User: A phenylalanine on a helix sits amid the site this nanobody covers on the ribonuclease P protein component from an unclassified Candidatus Hydrogenedentes bacterium. Numbering runs sequentially along each chain, without an antibody scheme.

Target: MTGAASQRYFFPRTARITNKPLFQRVFSQGEKLWGRVFVCYVLVDAACERRLGLVVSRKVGGAVARNRVKRHIREFFRRNQHCMTPGLQLVVVARAPSATLSGTDCADELERLLGKHLRRDA

Starting nanobody: QVQLVESGGGSVQAGGSLRLSCAASGNTSSIFAMGWFRQAPGKEREGVAALYTGTGSTYYADSVKGRFTVSLDNAKNTVYLQMNSLKPEDTALYYCAAMLLEDFDPDDLWSGFYYWGQGTQVTVSA

Structure prediction before any mutation:
Amino acid sequence: MTGAASQRYFFPRTARITNKPLFQRVFSQGEKLWGRVFVCYVLVDAACERRLGLVVSRKVGGAVARNRVKRHIREFFRRNQHCMTPGLQLVVVARAPSATLSGTDCADELERLLGKHLRRDA
Amino acid sequence: QVQLVESGGGSVQAGGSLRLSCAASGNTSSIFAMGWFRQAPGKEREGVAALYTGTGSTYYADSVKGRFTVSLDNAKNTVYLQMNSLKPEDTALYYCAAMLLEDFDPDDLWSGFYYWGQGTQVTVSA
């Protein structure tokens, strides 16, 4: 078999939290998962697609450092969203120590932090 | 870029009321939270009252809970601080402040406010 499209991890705009009320609802009503380098807030809405919101503040560093951390978190979400609880609204807040993590270390920290909300099937 | 302009400060006797206003301009759609801070002479600046602009949820310092109310007029991009039952210890320079979403800090809800007005004086006489 030949012309099958390559498997791609996809992160469309509909998978992003861009709505202030949704961010604030996740912060106020969501389960708060504290880590050394990230804080995750998780709220399940079974009627919705899984979504990711990011908070990467100036405490993390300059624009290059912040964009690198954002990329690591987005890569983690893109690669793992199929293993996350259906309808998960995930907000990841980066703490200052996240600036020095590799992509692999970032993924390990997020996986540990999400715990039951991420289930590996492989 | 966000600009904040306070008004409504003044002098009042203890037990009185004042209402402060803060008009936001510029990139106001990026504002995630707005609030009020104060600094009395010789003291550190402290958070007083704030709200999240999306939900309207509010939070207060213990020292003002029950006496002060923060509110938002979205149409005017204006936050208000209604101050009732004022005490001499409420005397301070009051600042309006704004937080962008990217500056939210889960460890300290009073941090991350990086945009500030010039302040308006509130003086409460015994």

What surrounds it?

Expert: That is target F27, which lies near F23 and the strand residues W34, V39, Y41, V55 and V93, with polar K20 and Q24 along its helix. Every structure and binding outcome here is computed, not measured. Each mutant is compared with the reference, the best design so far.

User: What do F104Y, L109P and W110F do? In CDR3, F104 packs against target F27, while the other two make no lasting contact.

Expert: This mutant ranks higher and becomes the reference. Y104 keeps F27, reaches target V55 and V93, and hydrogen-bonds to Y41, although binder F32 loses its contacts with target F23 and Q24. A ring with a hydroxyl plausibly suits this greasy patch with a polar edge, but the three substitutions share the credit.

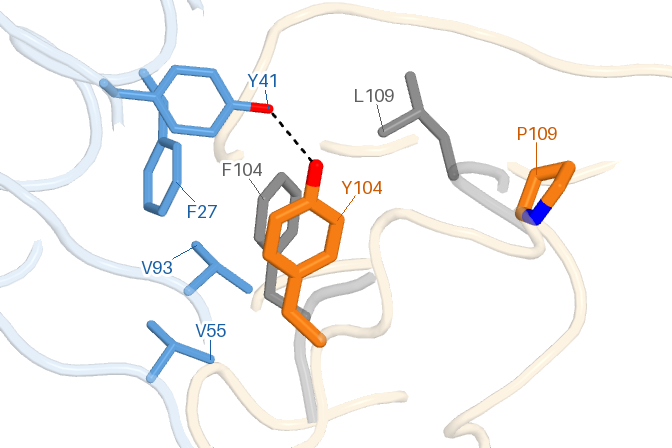
F104Y and L109P with target F27, Y41, V55 and V93, showing old side chains in gray, new ones in orange and target residues in blue. The close-ups each come from a single predicted structure, whose polar contacts are dashed; the text follows the consensus of the predictions, so the two can differ.

User: What about S29P, G54K and D107N? S29 grazes target K20, G54 in CDR2 brushes Q24, F27 and S28, and D107 forms a salt bridge with R95.

Expert: Predicted binding is far weaker, and no reliable pose emerges. Lysine may be too large and positive beside this basic helix, though any of the three could be responsible.

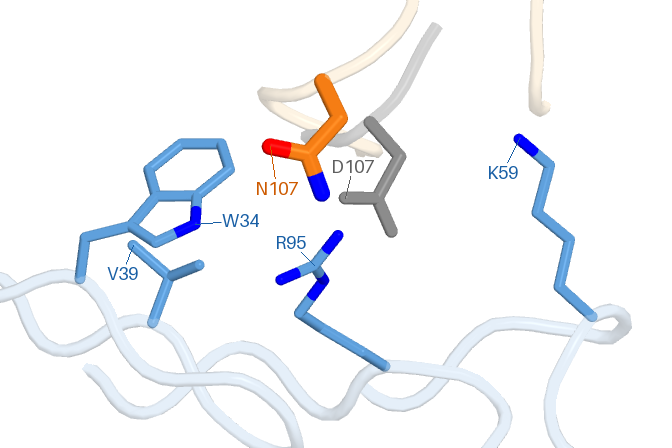
D107N with target W34, V39, K59 and R95.

User: And L101I, Y104L and Y114S? In CDR3, L101 rests on target F23, F27 and V55, Y104 bonds to Y41, and Y114 lies against R58.

Expert: The mutant ranks far lower, with its placement uncertain. Two aromatic rings disappear, and leucine at 104 cannot make the hydrogen bond, which may contribute.

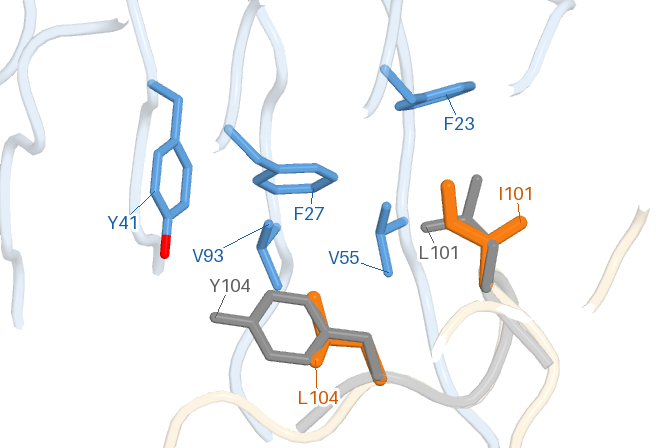
Y104L and L101I with target F23, F27, Y41, V55 and V93.

User: Suppose L101F comes with D105N and Y114H. L101 and Y114 sit as before, and D105 pairs with target K59.

Expert: That is a large predicted loss, without a trustworthy pose. Phenylalanine might crowd the space leucine fills, but its effect is not isolated.

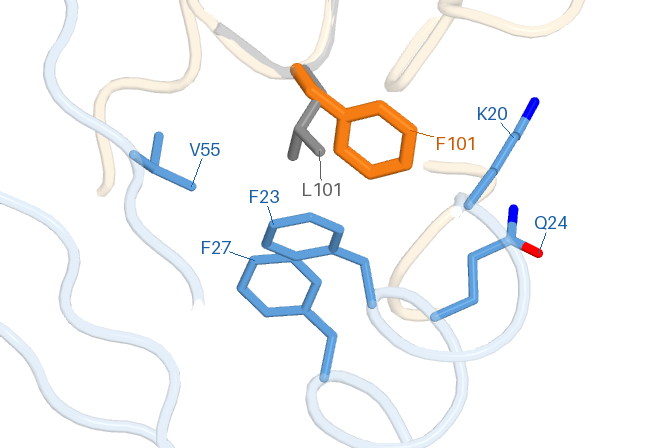
L101F with target K20, F23, Q24, F27 and V55.

User: How do M99A, D105Y and P106Y fare? M99 has no stable contact, D105 pairs with target K59, and P106 nestles against W34, V39 and V93.

Expert: They rank much worse, and the model cannot settle on a pose. Proline both shapes the loop and fits compactly against the strands, and tyrosine probably does neither.

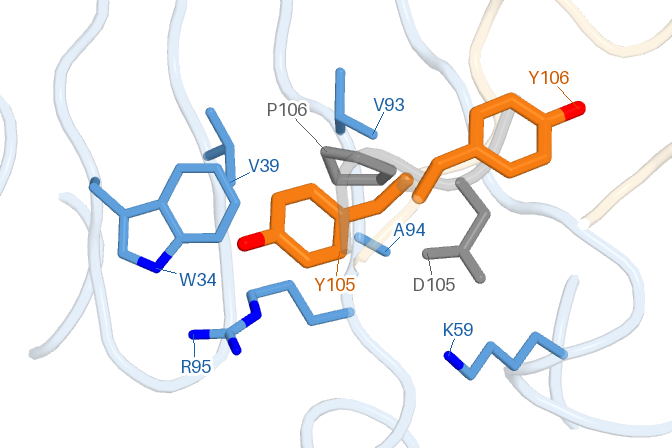
P106Y and D105Y, overlaid on the reference pose, with target W34, V39, K59, V93 and R95.

User: What of I31D, D103Y and Y104I? The backbone of I31 in CDR1 bonds to target K20, D103 pairs with R58, and Y104 covers F27, V55 and V93.

Expert: This mutant is predicted to bind far more weakly, with no dependable pose. Losing the ring at 104 is again a suspect, as is losing the salt bridge.

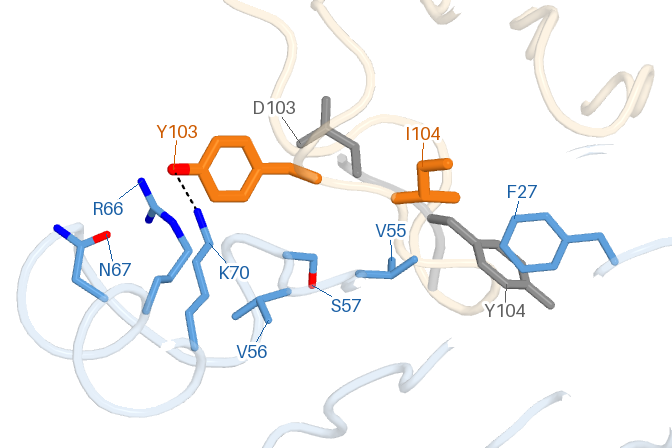
Y104I and D103Y with target F27, V55, V56, S57 and R66.

User: Next are I31T, E102P and D105S. I31 bonds to target K20, E102 skims V55 through R58, and D105 pairs with K59.

Expert: The ranking falls sharply and the pose is unresolved. Proline lacks a backbone NH and could distort CDR3 beside the target strand, though that is only an inference.

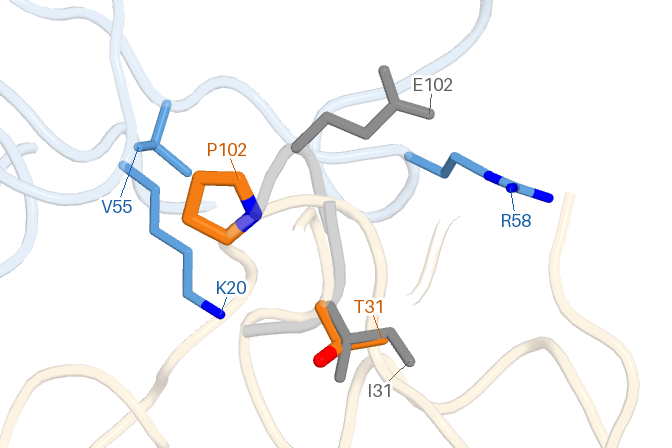
E102P and I31T, overlaid on the reference pose, with target K20, V55 and R58.

User: What happens with L101M and D105I? L101 touches target F23, F27 and V55, and D105 has its salt bridge to K59.

Expert: Predicted binding is much weaker. M101 keeps both phenylalanines, but it and Y104 lose V55, while I105 touches K59 without a charge to pair. Looser hydrophobic packing may matter, as may a greasy side chain beside lysine.

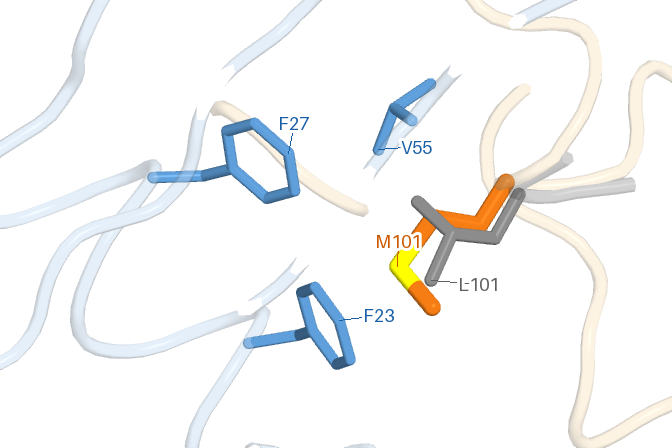
L101M with target F23, F27 and V55.

User: And L100R with S111G? Neither CDR3 residue touches the target consistently.

Expert: The pair gives a predicted gain and joins the reference. The new residues make no steady contact either, so contacts do not explain the result.

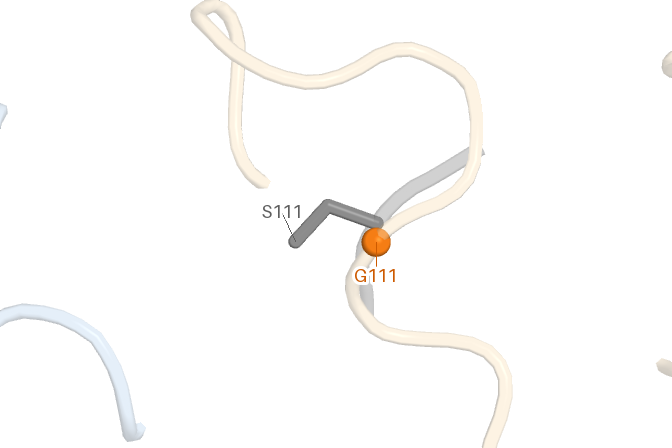
S111G, with no target residue near enough to draw.

User: What about D105N and D108G? D105 pairs with target K59, while D108 has no regular partner.

Expert: This mutant ranks lower, so the reference stands. N105 still leans on K59 but loses the salt bridge. Removing two negative charges near a basic target may carry a cost.

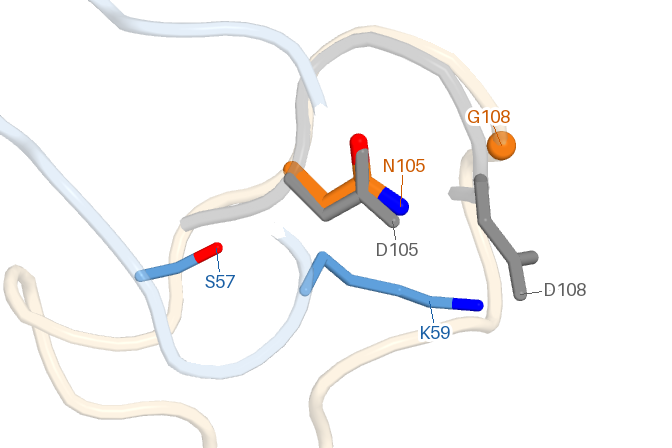
D105N and D108G with target S57 and K59.

User: Now take S57T together with D105N and D108G. The binder's S57, in CDR2, has no lasting contact, and the aspartates sit as before.

Expert: It ranks better than the reference, and all three substitutions carry forward. The pose shifts: T57 grazes target S28, N105 only brushes K59, and binder F32 gains contacts with target K20, F23 and Q24. Binder D107 loses its salt bridge to R95, while binder Y114 and T55 leave R58 and F27, respectively.

Only S57T separates this from the previous mutant, so it makes the difference in this background, perhaps by reseating the nanobody on the helix.

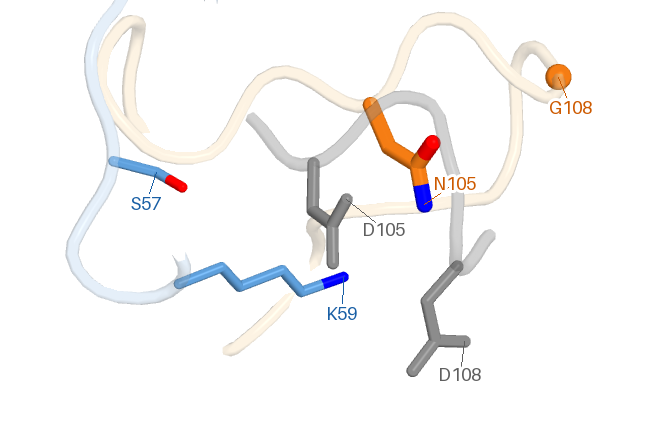
D105N and D108G in the mutant carrying S57T, with target S57 and K59.

User: How about T53I, E102F and D107E? T53 hydrogen-bonds to target K20, E102 skims V55 and S57, and D107 grazes W34.

Expert: A large predicted loss follows, with no credible pose. Isoleucine lacks threonine's hydroxyl, which may cost the K20 bond, but the other substitutions cloud the cause.

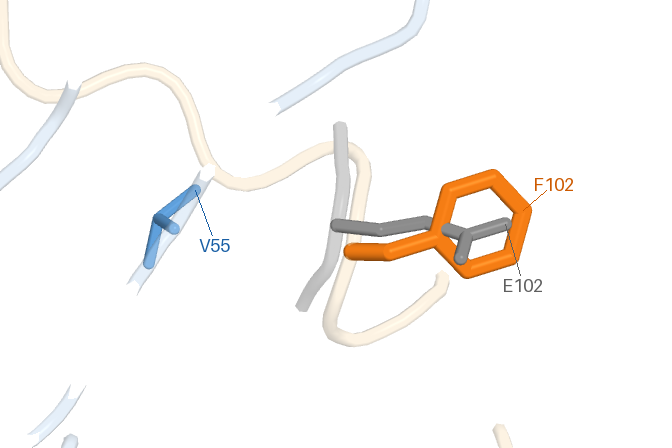
E102F, overlaid on the reference pose, with target V55.

User: And G54I, P106N and D107T? G54's backbone bonds to target Q24, P106 bonds to K32 and packs against W34, V39, Y41 and V93, and D107 grazes W34.

Expert: These rank far lower and leave the placement uncertain. Polar asparagine seems a poor match for proline's hydrophobic seat, and isoleucine may crowd the helix.

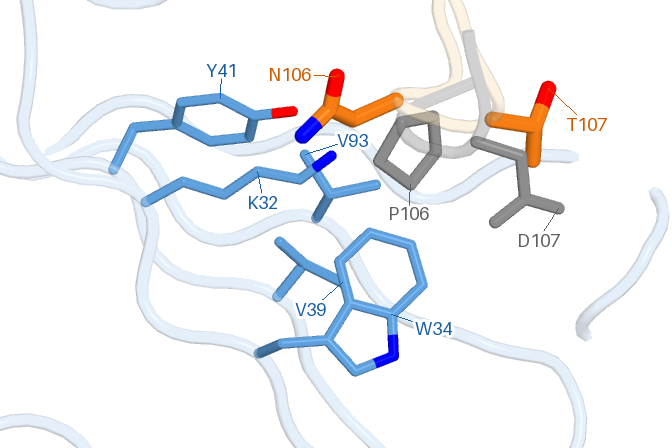
P106N and D107T, overlaid on the reference pose, with target K32, W34, V39, Y41 and V93.

User: What do G54S, L101I and E102D do? G54 bonds to target Q24, L101 rests on F23, F27 and V55, and E102 lightly touches V55 and S57.

Expert: The mutant is predicted to bind more weakly. S54 keeps the Q24 bond and adds target K20 and P21, binder T57 settles against S28, and I101 and D102 keep their predecessors' partners. The contacts offer no clear reason for the drop.

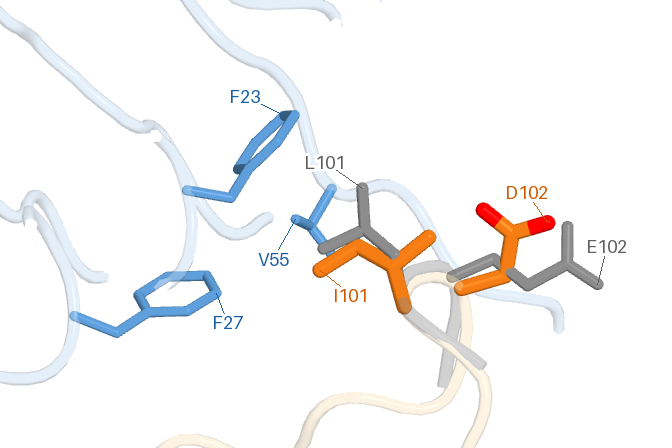
L101I and E102D with target F23, F27 and V55.

User: What about F32L, Y104F and D107E? F32 spans target K20, F23, Q24 and F27, Y104 packs on F27 and V93 and bonds to Y41, and D107 grazes W34.

Expert: It ranks much worse, with no convincing pose. Leucine may cover the helix poorly, and F104 cannot make the hydroxyl's bond. The starting design does dock with F104, so that substitution may not be the whole cause.

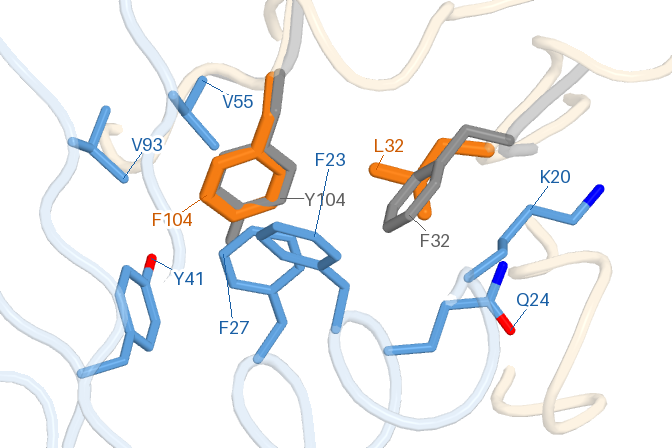
Y104F and F32L with target K20, F23, Q24, F27, Y41, V55 and V93.

User: Which design comes out best?

Expert: The one carrying S57T, L100R, F104Y, D105N, D108G, L109P, W110F and S111G. It ranks far higher than the start, and its interface is predicted with confidence.

Final nanobody: QVQLVESGGGSVQAGGSLRLSCAASGNTSSIFAMGWFRQAPGKEREGVAALYTGTGTTYYADSVKGRFTVSLDNAKNTVYLQMNSLKPEDTALYYCAAMRLEDYNPDGPFGGFYYWGQGTQVTVSA

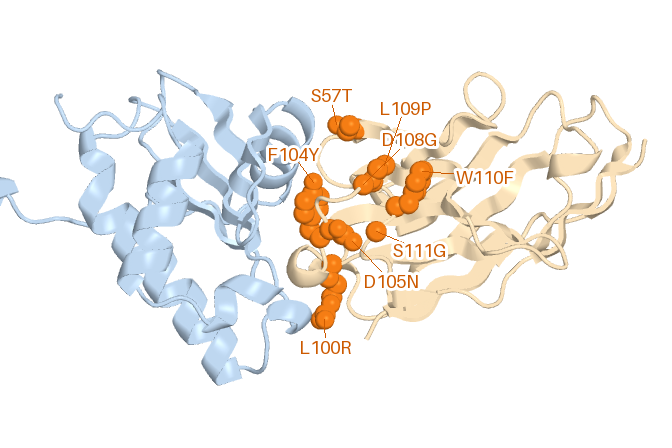
The final complex, with the target pale blue, the binder pale orange and side chains that differ from the start as orange spheres.

User: So what does this target want from a binder?

Expert: The predictions favor hydrophobic cover around target F27, supplied by aromatic F32 and Y52, leucine at 101 and tyrosine at 104, whose hydroxyl reaches target Y41. Compact P106 suits target W34, V39, Y41 and V93. Along the helix, they favor hydrogen bonds from binder I31's backbone and T53 to target K20, and from the backbones of F32, G54 and T55 to Q24. Threonine at binder 57 helps in the one background compared, and the salt bridges to target K59 and R95 prove dispensable in the shifted pose.

They disfavor bulk at binder 54 and replacing F32, L101, Y104 or P106, though these warnings all come from combined substitutions.